# A nanobody against a putative Halomonas thioesterase

The surface this nanobody covers combines a strand, a helix and neighbouring loops of its target, a putative thioesterase domain-containing protein from Halomonas. All structures here are computed, and the effect of each substitution is inferred from the modelled interface, not measured.

Target sequence: MVGALGITHMAREGDSLTWQLVLAPSLNDKGTGFGGALTAQTTLLGWCWVTLWLRERGLARDVVVAESRQRFHAPVTGDYRLICTPQDPQGPDALAERLRERGKGRIALDQSLYCGDTLCLRATGSYAVLPEA

Starting nanobody: QVQLQESGGGLVQAGGSLRVSCAASGRTSRFNAMAWFRQAPGKEREFLAAMFLDVIAFYGDSVRGRFTISRDYAKNSVDLQLDGLRPEDTAVYYCAADGGSVGVISAGGFGYWGQGTQVTVSS

Modelled complex:
């Protein structure tokens, strides 16, 4: 699934991480995006967000998804974007402080899926940075 | 210090398959992306595929569906499986690595390059 996701572009801007994707690899039998695949993509994008954030700080830690929730608003009928941002703008700073104090921490991230101008899916998740082994 | 070594090139008949591999040596544990490019005589280098954070694959338009990038943990390599080869796939195939941000990648965005491995597809 990861190698077949159809990601064509990635960009990082400020605290946002955005993917552009073609729909075809994620089609269901109704010609729209398969919800299981779209859900997995939101989670993977969140994992990528934290992993990149850690690497910028010289850290190599295990990252796991602790919780995730998705709400579908509309069918995905064409190529799309996924955008990941911190749920709280202060979340990255709080994570950095927690890592200094405790060697572990969590951050809440949001993902939004747009097909054109239509918001089709919102996701939220809690991502845990595990302590060093 | 960082060295990239391609292997697996060779001569193959049209319709055939090859697997090219890229191994990194030196202090290499923190590349954000490793990628495959190719260059045919008289042409510019062409992006084929990239592996981001060891798990996310990106593909160039011309090879989507025919080439597959993967991480081989046993060999500690990033491999490109070349299927359905055609004479126009004849080129030198290059491995590249970058430690920075990624997007749609041009050759100018990668700082480490291998020497290349020749792939020749006969009709």
């Amino acid at each position: 699934m990861v190698g077949a996701l159809g990601i064509t572009h990635m960009a990082r801007e400020g605290d946002s991480l955005t993917w552009q994707l073609v729909l075809a690899p994620s089609l269901n039998d109704k010609g729209t995006g398969f919800g299981g695949a779209l859900t997995a993509q939101t989670t993977l994008l969140g994992w990528c967000w934290v992993t990149l954030w850690l690497r910028e700080r010289g850290l190599a830690r295990d990252v796991v998804v602790a919780e995730s929730r998705q709400r579908f608003h509309a069918p995905v009928t064409g190529d799309y974007r996924l955008i990941c941002t911190p749920q709280d703008p202060q979340g990255p700073d709080a994570l950095a402080e927690r890592l200094r104090e405790r060697g572990k921490g969590r951050i809440a991230l949001d993902q939004s899926l747009y097909c054109g101008d239509t918001l089709c899916l919102r996701a939220t998740g809690s991502y845990a940075v595990l302590p060093e082994a | 210090q960082v060295q990239l070594q391609e292997s697996g090139g060779g001569l193959v008949q049209a319709g055939g398959s090859l697997r090219v591999s890229c191994a990194a040596s030196g202090r290499t544990s923190r590349f954000n992306a490793m990628a495959w490019f190719r260059q045919a005589p008289g042409k510019e280098r062409e992006f084929l595929a990239a592996m981001f954070l060891d798990v996310i694959a990106f593909y160039g338009d011309s090879v989507r569906g025919r080439f597959t990038i993967s991480r081989d943990y046993a060999k500690n390599s990033v491999d490109l499986q070349l299927d359905g080869l055609r004479p126009e796939d004849t080129a030198v195939y290059y491995c590249a690595a970058d430690g920075g941000s990624v997007g749609v990648i041009s050759a100018g965005g990668f700082g480490y390059w291998g020497q290349g491995t020749q792939v020749t597809v006969s009709s």

Residues are numbered sequentially along each chain, not by an antibody scheme. Every substitution is in the nanobody, and each variant is built on and compared with the current lead, initially the starting design.

## Variant 1

Q: What happens when Phe52 in CDR2 changes to Asp?

A: Predicted affinity decreases sharply. Phe52 rests against the target's Met10 and Leu52, whereas the variant has no reliable pose. A charged carboxylate probably suits these nonpolar neighbours poorly.

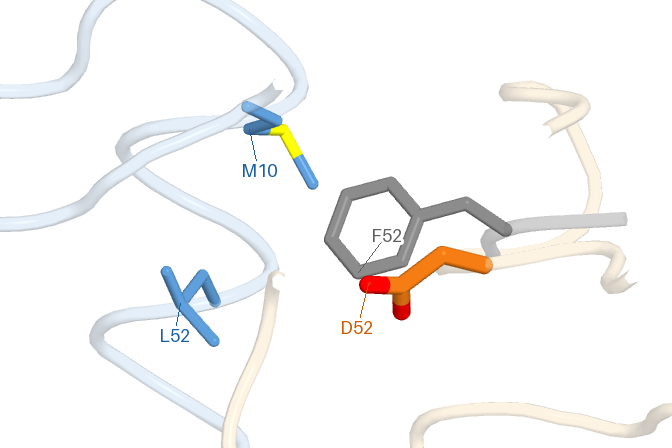
Phe52 to Asp beside target Met10 and Leu52, with the old side chain gray, the new one orange and target residues blue. Each close-up shows one of several predicted models, with close polar atoms joined by dashes; the discussion ignores those that don't recur across predictions.

## Variant 2

Q: How does Ile56 to His, also in CDR2, fare?

A: It is predicted to bind far more weakly. Ile56 nestles among the target's Trp19, Leu44 and Cys48, and with histidine the model cannot place the nanobody confidently. This greasy patch seems ill-suited to a polar ring.

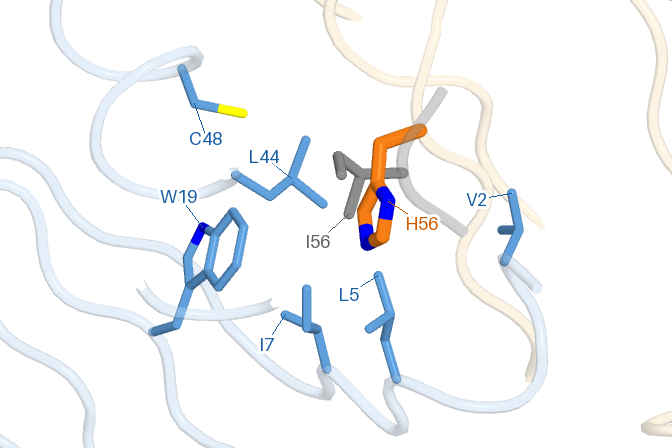
Ile56 to His near target Trp19, Leu44 and Cys48.

## Variant 3

Q: What does Phe58 to Tyr do in CDR2?

A: Predicted affinity is essentially unchanged, and the current lead stays. Phe58 lies against the target's Ile7, His9 and Met10. Tyrosine keeps Ile7 and Met10, but both it and nanobody Val104 lose touch with His9. The retained ring apparently supplies the packing that matters.

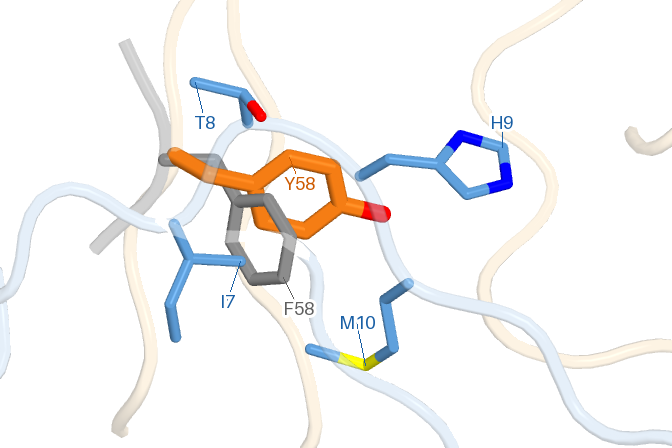
Phe58 to Tyr alongside target Ile7 through Met10.

## Variant 4

Q: What follows from Leu53 to Trp in CDR2?

A: Much weaker binding is predicted. Leu53 fits against Cys48, Thr51, Leu52 and Arg55 on the target's helix, while the variant finds no dependable pose. The bulky indole may not fit there.

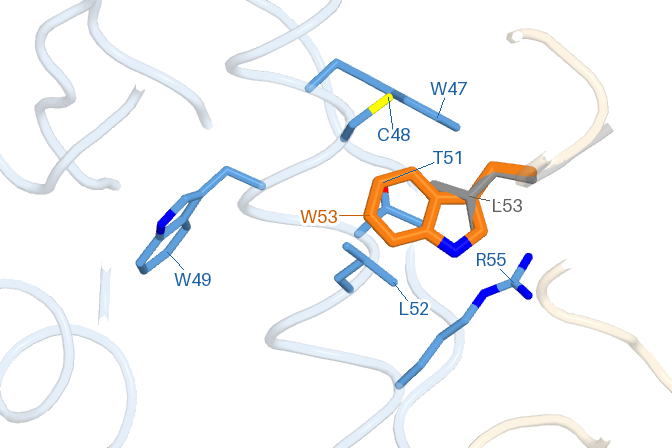
Leu53 to Trp, laid onto the earlier design's pose, near target Cys48, Thr51, Leu52 and Arg55.

## Variant 5

Q: And Leu53 to Phe?

A: Again predicted affinity decreases steeply. Leucine's helix contacts give way to an uncertain placement. Since phenylalanine is also hydrophobic, size or shape is the likely obstacle for both rings.

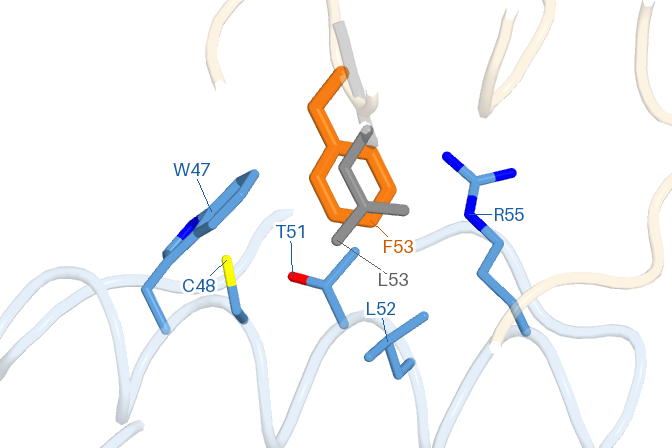
Leu53 to Phe near target Trp47, Cys48, Thr51, Leu52 and Arg55.

## Variant 6

Q: What is the effect of Ile56 to Leu?

A: The variant is predicted to bind about as tightly as the current lead, which stays. Leucine keeps the target's Trp19, Leu44 and Cys48 and adds its Val2, while nanobody Val104 leaves target His9. The patch appears to accept either aliphatic shape.

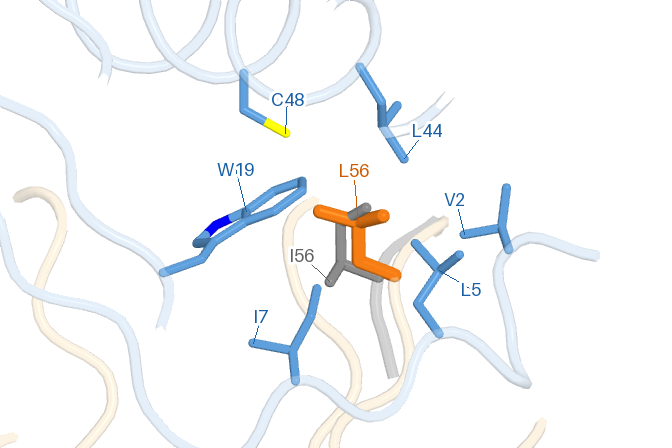
Ile56 to Leu among target Val2, Trp19, Leu44 and Cys48.

## Variant 7

Q: What if Asn32 to Glu in CDR1 accompanies Leu53 to Thr and Ile56 to Leu?

A: Predicted affinity decreases greatly. Asn32 normally touches the target's Leu52, near where Leu53 and Ile56 pack, but no credible pose emerges. Leu56 is tolerated alone, so suspicion falls on the new charge, the smaller and more polar threonine, or the combination.

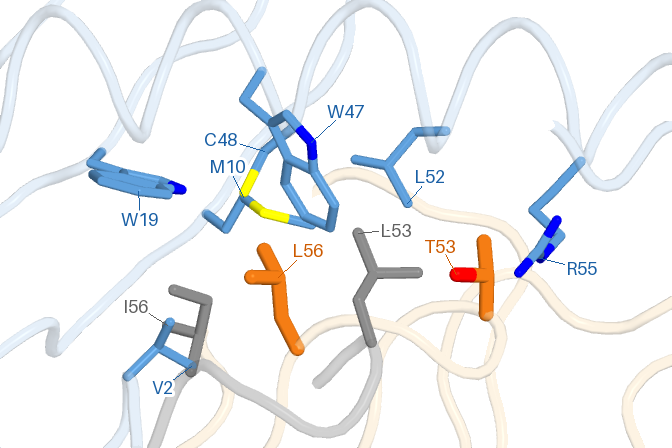
Ile56 to Leu and Leu53 to Thr near target Trp19, Cys48, Leu52 and Arg55.

## Variant 8

Q: How do Asn32 to Ile, Leu53 to Asn and Phe58 to Glu act together?

A: The variant is predicted to bind more weakly. The pose shifts, and Ile32 touches target Met10 as well as Leu52. Asn53 hydrogen-bonds to the target's Thr51 and Cys48 backbone but loses its Leu52 and Arg55. Glu58 leaves the target's His9 and Met10 to bond with the backbone of its Leu5, Gly6 and Ile7. The new polar contacts may not repay the lost packing, though no single substitution can be blamed.

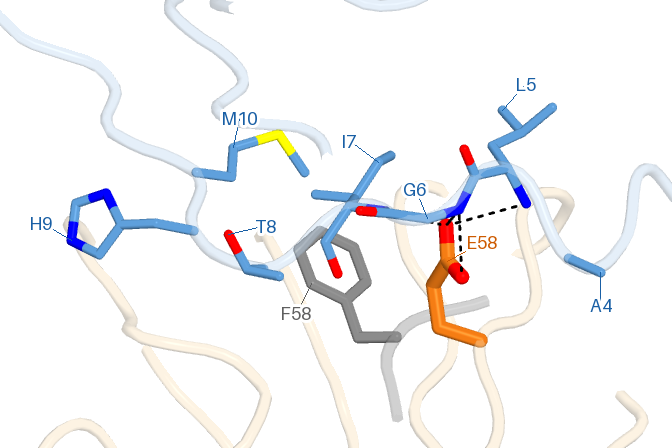
Phe58 to Glu beside target Ala4 through Met10.

## Variant 9

Q: What does Gly103 to Asp do in CDR3?

A: Predicted affinity increases, and this becomes the current lead. Glycine only grazes the target's Met10. Aspartate forms a salt bridge and a backbone-to-backbone hydrogen bond with the target's Arg12, plausibly securing CDR3 to the strand, although nanobody Val104 loses target His9.

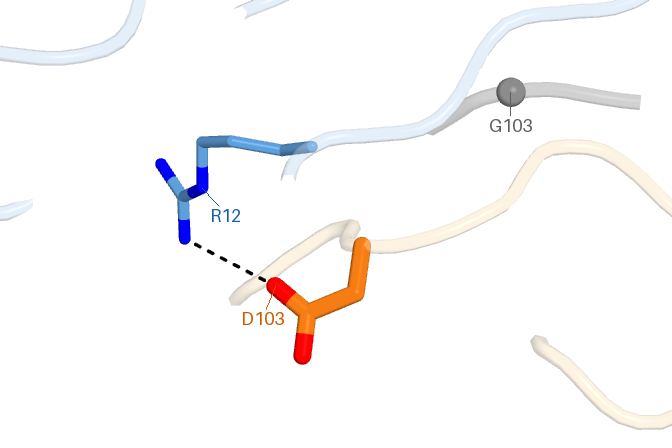
Gly103 to Asp near target Arg12, with the earlier binder laid onto the variant's pose.

## Variant 10

Q: What comes of combining Phe52 to Leu, Val55 to Met and Tyr59 to His in CDR2?

A: The variant is predicted to bind more tightly, so all three are carried forward. Leu52 keeps target Met10 but gives up phenylalanine's contacts with target Cys48 and Leu52. Met55 still meets the target's Trp47, and His59 preserves a backbone hydrogen bond with its Ile7.

Elsewhere, nanobody Asn32 gains a hydrogen bond to target Arg55, while Asp103 nears the similarly charged target Glu56. The new bond may help, but no substitution can be credited individually.

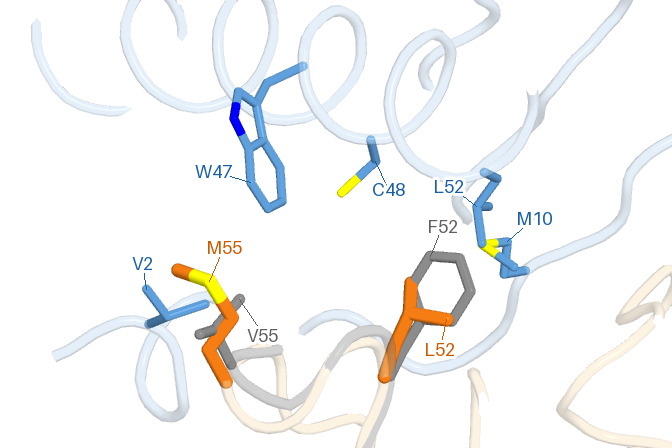
Phe52 to Leu and Val55 to Met near target Met10, Trp47, Cys48 and Leu52.

## Variant 11

Q: How does Asn32 to Leu fare?

A: A large decrease in affinity is predicted. Leucine still touches the target's Leu52 and Arg55 but cannot make asparagine's hydrogen bond to Arg55, and a new one from nanobody Arg30's backbone seemingly fails to compensate. In CDR3, Ser101 and Ile105 lose their bonds to target Glu56 and Met10, respectively. The amide may help align both loops.

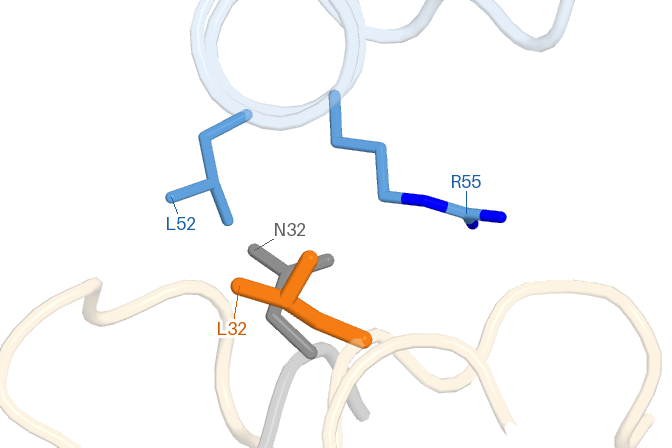
Asn32 to Leu beside target Leu52 and Arg55.

## Variant 12

Q: What happens with Phe31 to Pro in CDR1?

A: Tighter binding is predicted, making this the current lead. Both residues merely brush the target's Arg55, so direct contact explains little. Proline may restrain the loop: nanobody Arg30 no longer sits close to the like charge of target Arg55, and Ile105's backbone gains a hydrogen bond to target His9.

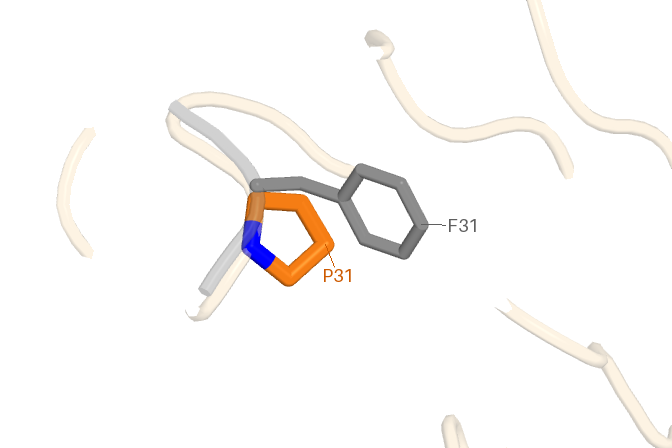
Phe31 to Pro, with no target residue close enough to be drawn.

## Variant 13

Q: What is the result of Phe58 to Gln?

A: Predicted affinity decreases heavily. Phe58 now contacts the target's Ile7, His9, Met10 and Trp19, whereas glutamine touches its Leu5 and Ile7 and bonds to the latter's backbone. The pose shifts, and nanobody His59 loses its own bond there, though Asp54 gains a salt bridge with target Arg55. Given tyrosine's earlier showing, an aromatic ring seems important.

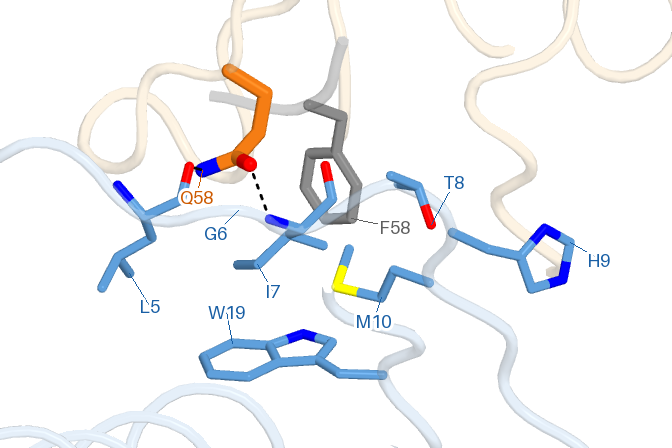
Phe58 to Gln near target Leu5, Ile7, His9, Met10 and Trp19.

## Variant 14

Q: What does Ile105 to Arg do in CDR3?

A: It is predicted to bind much more weakly. Ile105 packs against the target's Met10 and uses its backbone to bond with that residue and His9. Arginine instead contacts target Thr8 and His9, bonding to Thr8's backbone, while nanobody His59 and Ser101 lose their hydrogen bonds. The long, charged chain probably disrupts pairing with the strand.

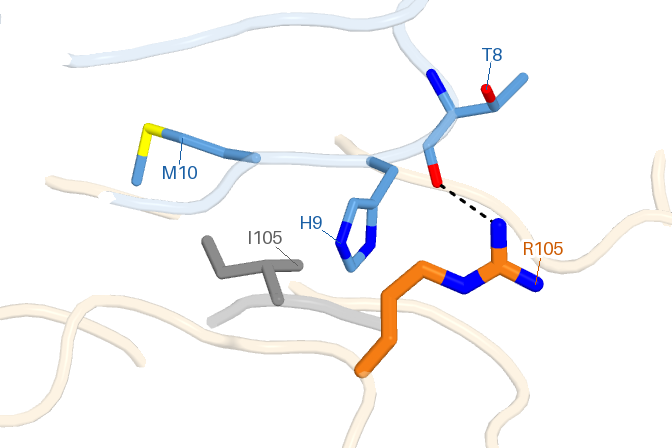
Ile105 to Arg beside target Thr8, His9 and Met10.

## Variant 15

Q: And Ile105 to Met?

A: Here too, predicted affinity decreases sharply. Methionine touches only the target's His9, and the hydrogen bonds from nanobody positions 59, 101 and 105 disappear. Charge alone therefore cannot explain both results. Isoleucine's compact, beta-branched shape, which favors an extended backbone, may be what counts.

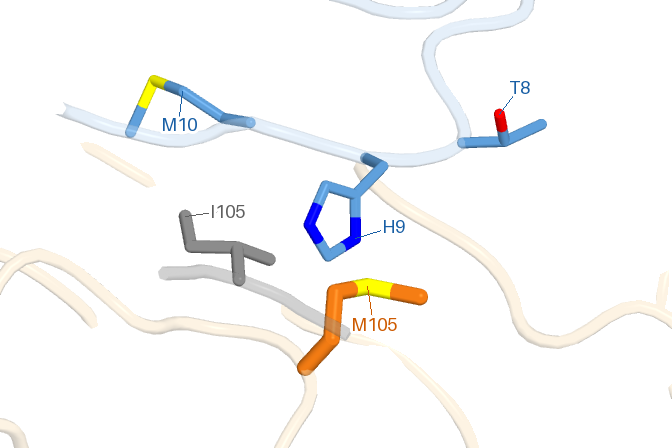
Ile105 to Met beside target Thr8, His9 and Met10.

## What the target wants

Variant 12 is the best design overall, with a confidently modelled interface and far higher predicted affinity than the start. It carries Phe31 to Pro, Phe52 to Leu, Val55 to Met, Tyr59 to His and Gly103 to Asp.

Final nanobody: QVQLQESGGGLVQAGGSLRVSCAASGRTSRPNAMAWFRQAPGKEREFLAAMLLDMIAFHGDSVRGRFTISRDYAKNSVDLQLDGLRPEDTAVYYCAADGGSVDVISAGGFGYWGQGTQVTVSS

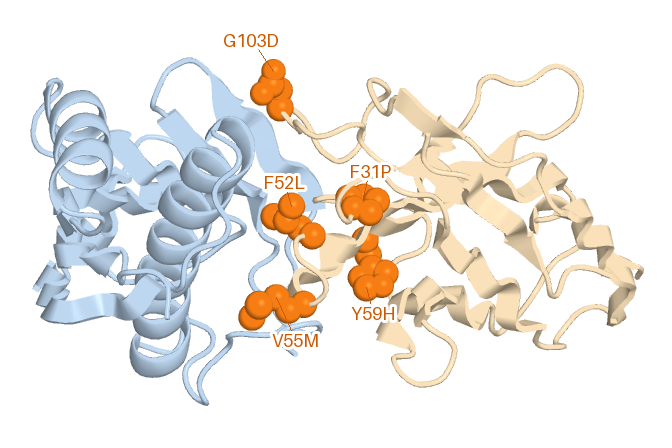
The final complex, with the target pale blue, the nanobody pale orange and side chains that differ from the start as orange spheres.

The predictions favor a hydrophobic CDR2: a nonpolar residue at 52 against target Met10, leucine at 53 on the helix, isoleucine or leucine at 56 by target Trp19 and Leu44, and an aromatic ring at 58. Around this core they favor Asn32 bonding to target Arg55, proline at 31, and Asp103 and Ile105 pairing with the target's strand at Arg12 and Met10. Asp103's salt bridge is absent from the final model, but its backbone bond persists.

They disfavor aromatic rings at 53, charged or strongly polar replacements at 52, 56 and 58, leucine at 32, and long, flexible side chains at 105.